# Fitting a nanobody to a DUF5069 protein

A glutamate projects from a helix of the DUF5069 domain-containing protein from the Terrabacteria group, its negative charge set among hydrophobic side chains and arginines. This mixed surface is the site facing our binder, a nanobody. All structures and binding effects described here come from computation, not from experiment.

The target sequence, possibly one domain of the protein: MSPENNSSSEEEFQPRPRDLVIGGIPWIARMSDKARAKANGSIGEYIYPCPVDRRVLAELGISAEEFLAMSVQVETDAALVEQVRERRQNPPEAVDA

The starting nanobody: QVQLQESGGGLVQAGGSLRLSCAASGTISVILRSGWYRQAPGKERELVAGINFFGRTNYADSVKGRFTISRDNAKNTVYLQMNSLKPEDTAVYYCAVEAVGLGPDSGLYLYWGQGTQVTVSS

Structure prediction before any mutation:
Amino acid sequence: MSPENNSSSEEEFQPRPRDLVIGGIPWIARMSDKARAKANGSIGEYIYPCPVDRRVLAELGISAEEFLAMSVQVETDAALVEQVRERRQNPPEAVDA
Amino acid sequence: QVQLQESGGGLVQAGGSLRLSCAASGTISVILRSGWYRQAPGKERELVAGINFFGRTNYADSVKGRFTISRDNAKNTVYLQMNSLKPEDTAVYYCAVEAVGLGPDSGLYLYWGQGTQVTVSS
């Protein structure tokens, strides 16, 4: 007799760890988790882009909007890394403030 | 939390070379940028060279073509190769690292080394 639902709660959003590196690039695994969660409305109390996200994006030369679009479009970390690396090789033209 | 140890400074004749090293130790988090700054007597501290986690570099105009910054992620070490040294390169050189904290107070932290003297004689 166990009337309670014994499921573990997998519904709370939690991004991957801060120190996880994919493709030699720190932070983007975690940041992509948050970007996707923001896009689908499940981000909860996490913030995208947070202050660290903004600094990482500046160092990558990618806007928060562009990175969110990449994160939603790809299905794997490898595909994300490939898109981020392509931006390093072909940065967008400068746009006036 | 993060300790930076510079090495490789010293006295060298003009036209010579030196390689500075900066080893990071302690509770090491995500390092976003590493760099070298210098300060000559009576002058303000200035950026010499920087490198970010993505490998992009930047250099002061006065050192372009002579100095090269690089890093070894496996050793958490940043290097400054200084070639064709001139007397005006004489300064205390400081390593700096900007990193993300892993502790309960996450954020961006700037760490400095103690400095290493570089003296270039004519």

Numbering runs sequentially along each chain and follows no antibody scheme. On the target, Val52, Arg55, Val56, Glu59, Leu60 and Arg88 lie in helices, while Arg18, Asp19, Ile25, Pro26 and Trp27 lie in loops. The nanobody approaches with its three binding loops, CDR1, CDR2 and CDR3.

Each design is compared with the parent sequence, the best so far. Substitutions are always in the binder.

## Design 1: Arg56 to Glu, Leu102 to His, Gly103 to Met, Ser106 to Tyr

Arg56 in CDR2 grazes the target around Glu59 and Arg88, and the three CDR3 residues brush its Arg18. The call for these substitutions is that predicted binding is about flat, so the parent stays.

Glu56 forms a salt bridge with target Arg88 and Tyr106 rests against Arg18, while His102 and Met103 find no lasting partner. Binder Leu32 and Phe54 lose contacts, which may cancel the gains.

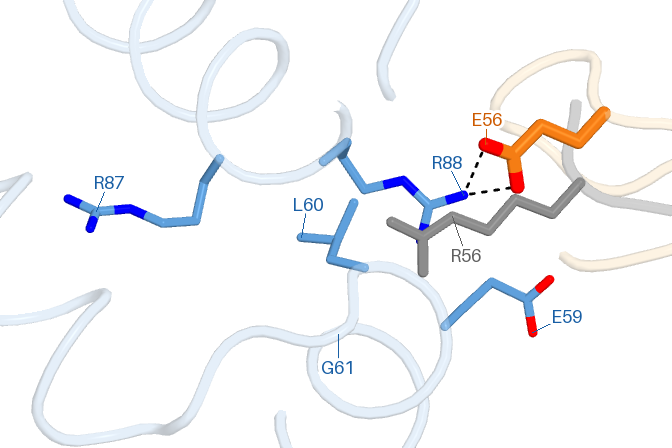
Arg56 to Glu near target Glu59, Arg87 and Arg88, with the old side chain gray, the new one orange and target residues blue. In every panel, a dashed line is a polar contact in that particular model; only those that persist from model to model count as bonds in the text.

## Design 2: Arg33 to Tyr, Phe54 to His

Arg33 in CDR1 pairs with target Glu59 but sits near the like-charged Arg55. Phe54 in CDR2 lies against target Ile25, Leu60, Val84 and Arg88, and its backbone hydrogen-bonds to Arg88. With both replaced, the nanobody is predicted to bind far more loosely.

No reliable pose emerges, so new contacts cannot be read. Losing a salt bridge or putting a polar ring on hydrophobic residues could each be responsible.

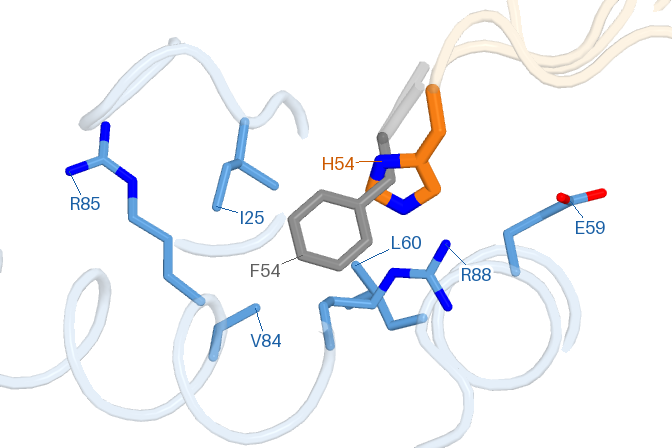
Phe54 to His, with target Ile25, Leu60, Val84 and Arg88.

## Design 3: Val30 to Ile, Leu32 to Val

In CDR1, Val30 touches target Pro26, and Leu32 meets target Arg55 and Val56. The pair of substitutions is predicted to be unfavorable for binding.

The model cannot place this variant with confidence. Both changes preserve hydrophobicity, so shape may matter: the shorter valine might not reach the helix.

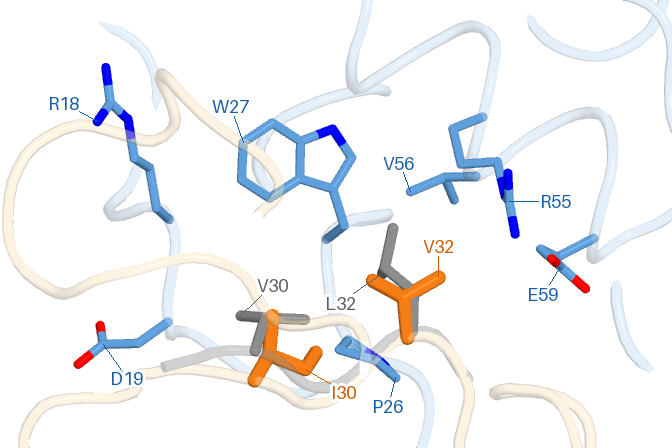
Val30 to Ile and Leu32 to Val, laid onto the parent's pose, with target Pro26, Arg55 and Val56.

## Design 4: Val30 to Tyr, Phe53 to Val, Phe54 to Gln, Arg56 to Val

Phe53 in CDR2 spans target Ile25, Pro26, Val56, Glu59 and Leu60. Val30 shares Pro26, Phe54 shares Ile25 and Leu60, and Arg56 is peripheral. Computed against the parent sequence, the outcome is negative for binding.

The pose is uncertain. Removing both phenylalanines plausibly strips away much of the hydrophobic contact.

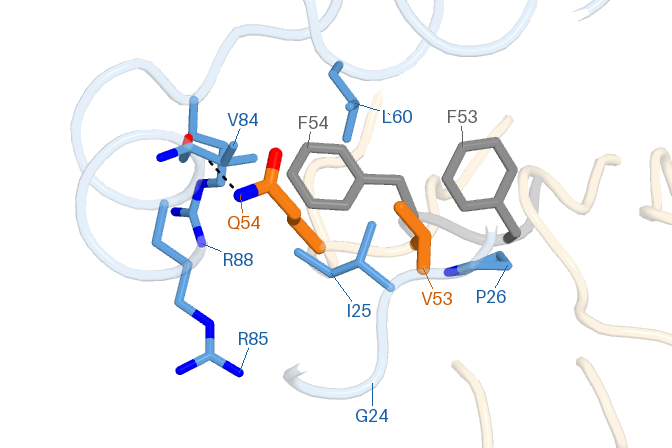
Phe54 to Gln and Phe53 to Val, with target Ile25, Pro26, Leu60 and Arg88.

## Design 5: Leu32 to Ile, Phe54 to Gly, Val100 to Ile, Leu102 to Gln

Leu32 lies on the target's Arg55 and Val56, and Phe54 on the patch around Leu60. In CDR3, Val100 contacts target Trp27 and Val52, while Leu102 skims Arg18. With these substitutions, the complex is expected to form much less readily.

No dependable arrangement is found. Glycine leaves nothing to cover the Leu60 patch, a likely cost, though the other changes may contribute.

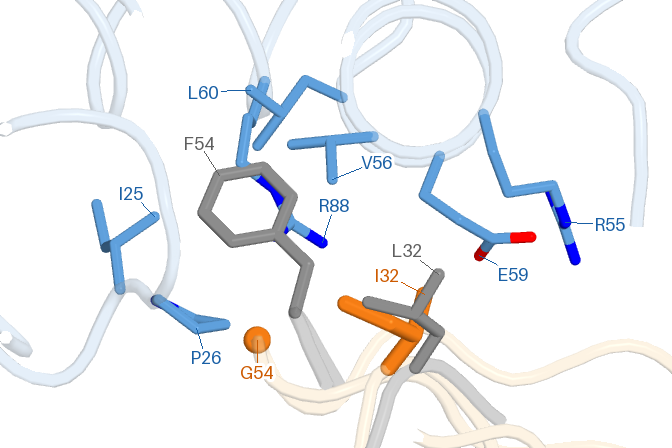
Phe54 to Gly and Leu32 to Ile, with target Ile25, Arg55, Val56 and Leu60.

## Design 6: Gly55 to Thr, Arg56 to Ser, Ser106 to Leu, Leu108 to Lys

Binder Gly55 and Arg56 lightly touch target Arg88, Ser106 grazes Arg18, and Leu108 in CDR3 leans on Arg55. Versus the parent sequence, this variant is predicted to be much the weaker binder.

Its placement is unresolved. Lysine would bring positive charge up to target Arg55, and threonine may strain a turn that relies on glycine's flexibility.

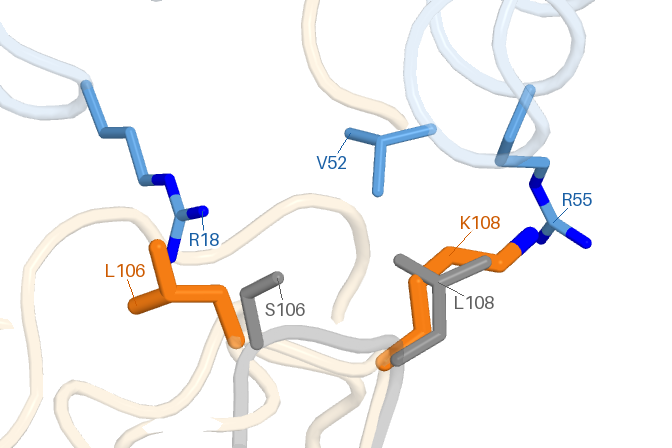
Ser106 to Leu and Leu108 to Lys, laid onto the parent's pose, with target Arg18, Val52 and Arg55.

## Design 7: Phe53 to Tyr, Gly55 to Trp, Gly101 to Trp, Leu102 to Val

Phe53 sits between the target's Pro26 loop and Glu59 helix. Gly55 just reaches target Arg88, and Gly101 and Leu102 just reach Arg18. Here the computed call is that binding is sharply down.

There is no trustworthy pose. Two tryptophans in place of glycines may crowd the loops, and tyrosine's hydroxyl may lack a partner.

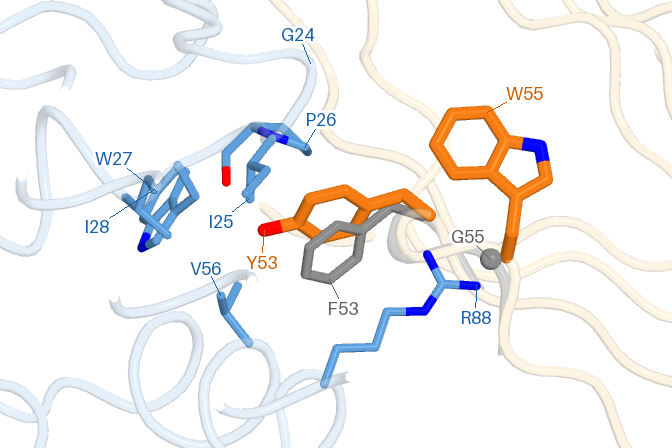
Phe53 to Tyr and Gly55 to Trp, laid onto the parent's pose, with target Ile25, Pro26, Val56 and Arg88.

## Design 8: Phe53 to Val, Arg56 to Lys

Phe53 covers the target surface from Ile25 to Leu60, while binder Arg56 only skirts the site. This nanobody is modelled as binding far more loosely.

It has no settled pose. Since lysine keeps the charge at a marginal position, the lost aromatic ring is the likelier cause.

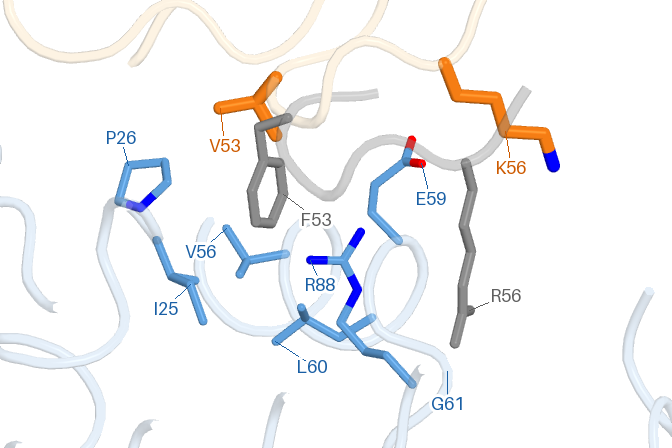
Phe53 to Val and Arg56 to Lys, with target Ile25, Pro26, Val56, Glu59 and Leu60.

## Design 9: Asn52 to Tyr, Gly55 to Asp

Asn52 in CDR2 hydrogen-bonds to target Glu59, including its backbone, and Gly55 brushes Arg88. These substitutions are predicted to be strongly unfavorable for binding.

The model offers no firm placement. Tyrosine is probably too large to reproduce asparagine's close hydrogen bonds, and losing glycine may again distort the turn.

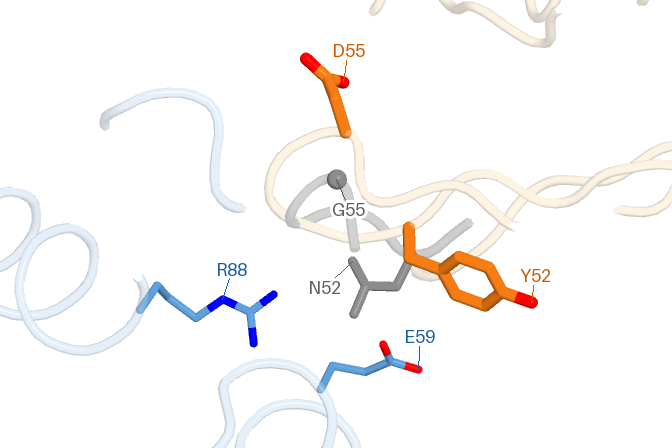
Asn52 to Tyr and Gly55 to Asp, with target Glu59 and Arg88.

## Design 10: Leu32 to Glu, Phe54 to Asp, Ser106 to Trp

Leu32 rests on target Arg55 and Val56, Phe54 reaches Leu60 and Arg88, and Ser106 is at the edge of Arg18. The computed outcome against the parent is very negative for binding.

The pose is again unreliable. Although each new acid could meet an arginine, burying charge against hydrophobic residues probably costs more than pairing returns.

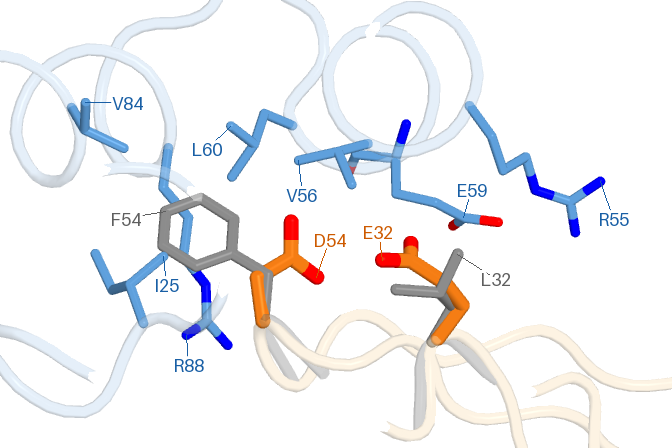
Phe54 to Asp and Leu32 to Glu, laid onto the parent's pose, with target Arg55, Val56, Leu60 and Arg88.

## Design 11: Phe53 to Leu, Phe54 to Asn, Arg56 to Ser, Leu102 to Ile

Both phenylalanines contact target Ile25 and Leu60, whereas Arg56 and Leu102 touch the target only faintly. If the binder takes these substitutions, its complex is predicted to form far less readily.

No clear pose results. A smaller residue at 53 and a polar one at 54 would presumably leave the hydrophobic patch poorly covered.

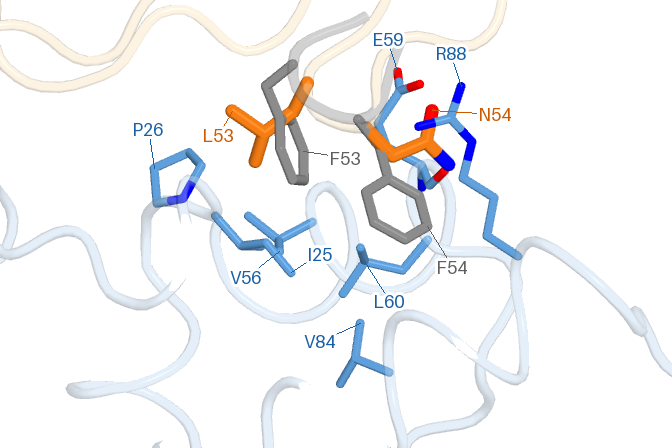
Phe53 to Leu and Phe54 to Asn, laid onto the parent's pose, with target Ile25, Pro26, Leu60 and Arg88.

## Design 12: Ala99 to Gly, Ser106 to Gly, Tyr109 to Gly

Of these CDR3 residues, only Ser106 meets the target, grazing Arg18. Versus the parent sequence, the variant is expected to be the weaker binder.

Its pose is uncertain, and direct contacts do not explain the result. Three added glycines may make CDR3 too flexible.

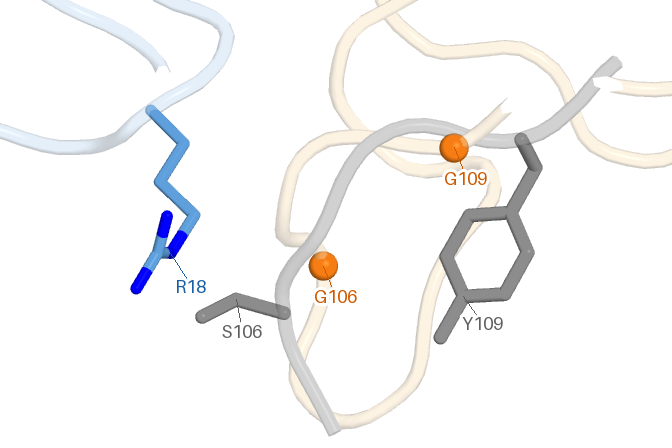
Ser106 to Gly and Tyr109 to Gly, with target Arg18.

## Design 13: Leu32 to Phe, Leu108 to Ile

The parent is still the starting sequence. Both leucines lean on target Arg55, and Leu32 also touches Val56. The call for this pair is that predicted binding is up, and it becomes the parent sequence.

Phe32 extends along the target helix to Glu59, and Ile108 adds Val52. Fuller coverage of the helix probably helps, though neither substitution is tested alone. Binder Phe54 gains target Glu59 and Leu102 settles on Arg18, while Asn52 loses some contact with Glu59 and Phe53 leaves Leu60.

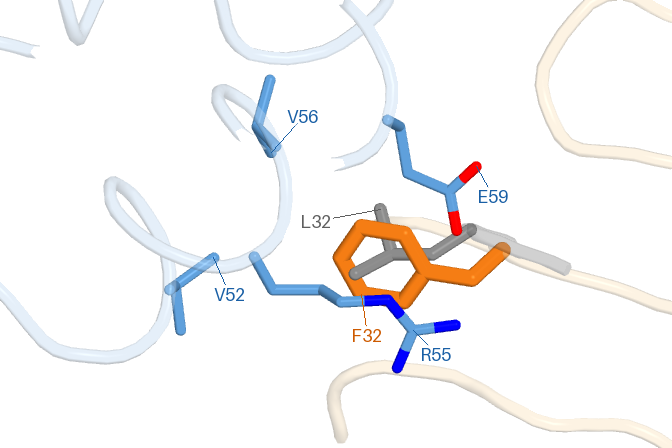
Leu32 to Phe, with target Val52, Arg55, Val56 and Glu59.

## Design 14: Phe32 to Tyr, Phe53 to Asn, Ser106 to Asp, Ile108 to Tyr

Phe32 and Phe53 share target Val56 and Glu59, Ile108 covers Val52 and Arg55, and Ser106 brushes Arg18 and Val52. So altered, the nanobody is predicted to bind much more loosely.

The model finds no convincing pose. Three hydrophobic contact residues gain polar groups at once, which likely suits this surface poorly.

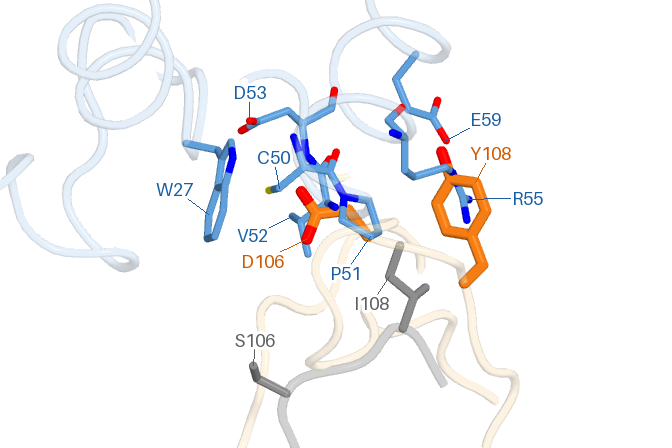
Ser106 to Asp and Ile108 to Tyr, laid onto the parent's pose, with target Trp27, Val52, Asp53 and Arg55.

## Design 15: Phe54 to Met, Ile108 to Leu

Phe54 now lies against target Glu59, Leu60 and Arg88, and Ile108 against Val52 and Arg55. These substitutions are computed to be unfavorable for binding, so the parent stays.

The pose shifts. Leu108 keeps the same partners, but Met54 contacts target Ile25 and Leu60 and lets go of Glu59 and Arg88. Binder Asn52 and Arg56 gain polar bonds to Glu59, and Val30 replaces Leu102 on Arg18. Flexible methionine may hold CDR2 less well, although the change at 108 could also matter.

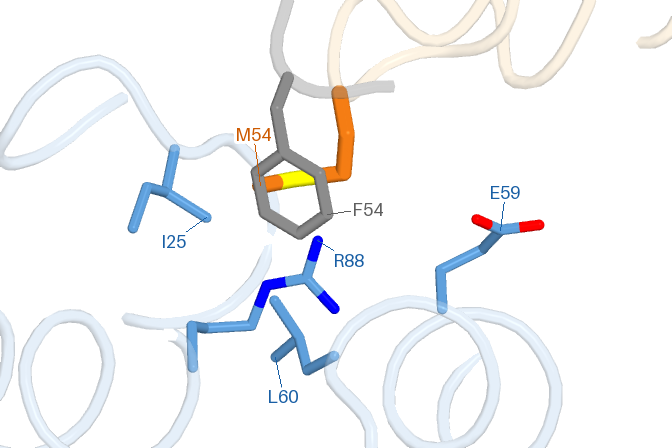
Phe54 to Met, with target Ile25, Glu59, Leu60 and Arg88.

## Design 16: Phe54 to Leu, Gly101 to Ala, Gly103 to Tyr, Gly107 to Pro

Phe54 contacts target Glu59, Leu60 and Arg88. Among the CDR3 glycines, only Gly101 reaches the target, lightly at Arg18. Computed against the parent, the outcome is positive for binding, and all four substitutions carry forward.

Leu54 keeps the ring's partners. The backbones of Ala101 and Tyr103 hydrogen-bond to target Arg18, while Pro107 makes no steady contact. Binder Ser29 also bonds to Arg18's backbone, Leu102 reaches Asp19, and Phe53 regains Leu60. Replacing glycines may stiffen CDR3 in a shape that suits Arg18.

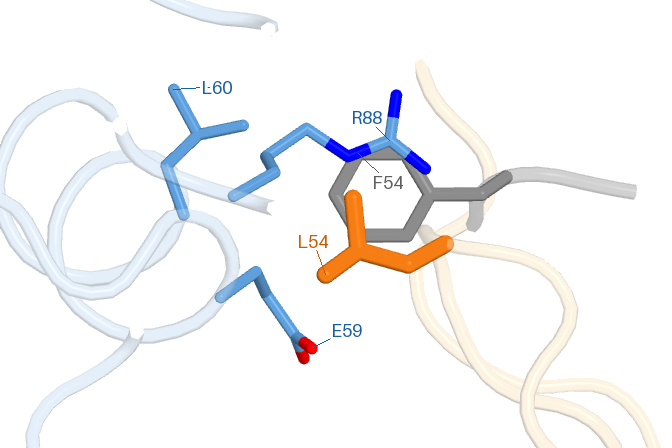
Phe54 to Leu, with target Glu59, Leu60 and Arg88.

## Design 17: Val30 to Thr, Arg56 to Asn

Val30 rests on target Pro26, and binder Arg56 has no lasting contact in this parent. With these substitutions, the complex is expected to form far less readily, and neither is kept.

Thr30 still touches Pro26, Asn56 grazes Arg88, and Asn52 gains a hydrogen bond to target Glu59. However, Phe53 loses target Ile25 and Leu60, and Ser29 loses packing on Arg18. A hydroxyl beside Pro26 may be unwelcome, but the contacts do not fully explain so large a drop.

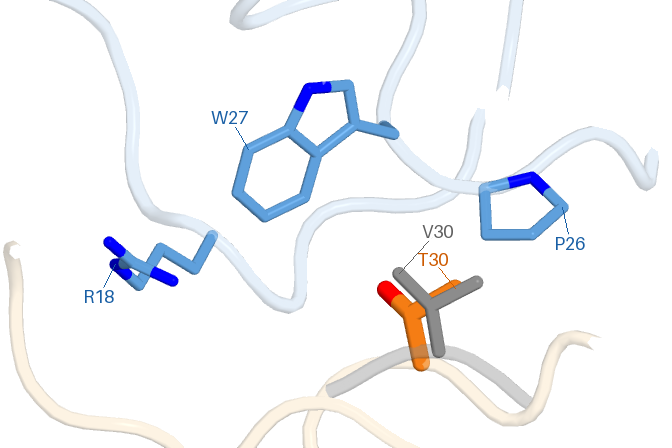
Val30 to Thr, with target Arg18, Pro26 and Trp27.

## Design 18: Ser29 to Ala, Val30 to Trp, Leu102 to Ile

Ser29 in CDR1 and Leu102 both lie against target Arg18 and hydrogen-bond with it. Leu102 also touches Asp19, and Val30 touches Pro26. Versus the parent sequence, this variant is predicted to be the stronger binder, and it is kept.

Trp30 spreads across target Pro26, Trp27 and Val56 and hydrogen-bonds to the backbone of Arg18. Ala29 sits against Arg18 and Asp19, while Ile102 only brushes Arg18. Binder Asn52 gains a hydrogen bond to Glu59, but Phe53 loses Ile25 and Leu60, and Val100 loses Val52. Tryptophan's broad ring and hydrogen-bond donor plausibly outweigh these losses, though its effect is not isolated.

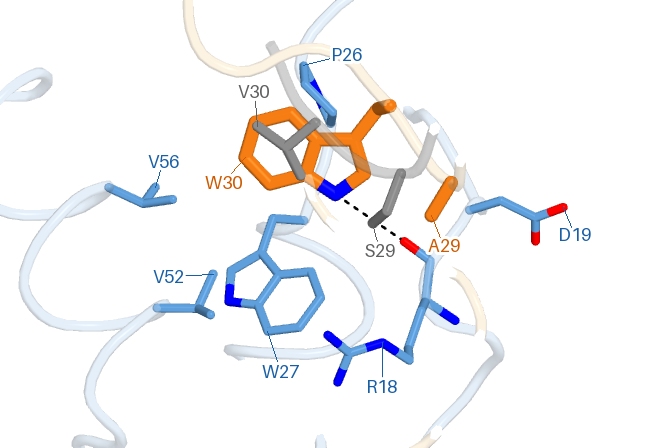
Val30 to Trp and Ser29 to Ala, with target Arg18, Asp19, Pro26, Trp27 and Val56.

## What this target asks of a binder

The best design combines the substitutions of designs 13, 16 and 18. It is predicted to bind far better than the start, with a confidently modelled interface.

Its sequence: QVQLQESGGGLVQAGGSLRLSCAASGTIAWIFRSGWYRQAPGKERELVAGINFLGRTNYADSVKGRFTISRDNAKNTVYLQMNSLKPEDTAVYYCAVEAVAIYPDSPIYLYWGQGTQVTVSS

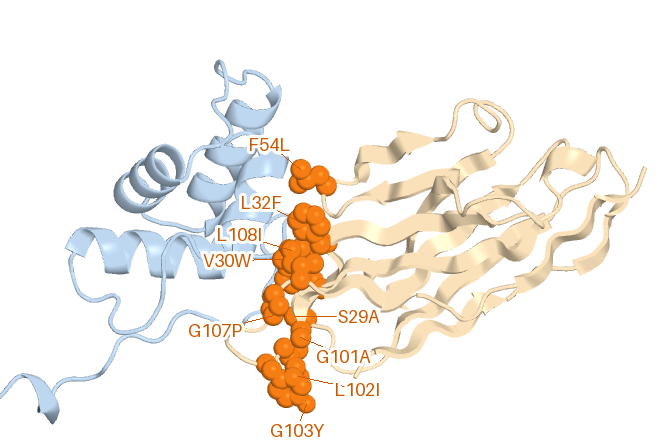
The final complex, with the target pale blue, the binder pale orange and side chains that differ from the start as orange spheres.

The predictions favor hydrophobic cover over the target's Glu59 helix and the neighboring Pro26 loop. On the binder, that means Trp30 bridging loop and helix, Phe32 and Phe53 around target Val56 and Glu59, and a leucine or phenylalanine at 54 against Leu60 and Arg88. Compact, branched Val100 and Ile108 cover target Trp27, Val52 and Arg55.

Polar contacts complete the modelled interface. Binder Glu98 forms a salt bridge with target Arg55, Asn52 and Arg56 hydrogen-bond with Glu59, and the backbone at 101, 103 and 106 holds Arg18, with small Ala29 alongside.

The predictions argue against polar or charged residues at 32 and 54, lysine or tyrosine at 108, and extra glycines in CDR3. Every design that replaces binder Phe53 or Gly55 also fares worse. Because substitutions always come in groups, these preferences are inferences from combinations.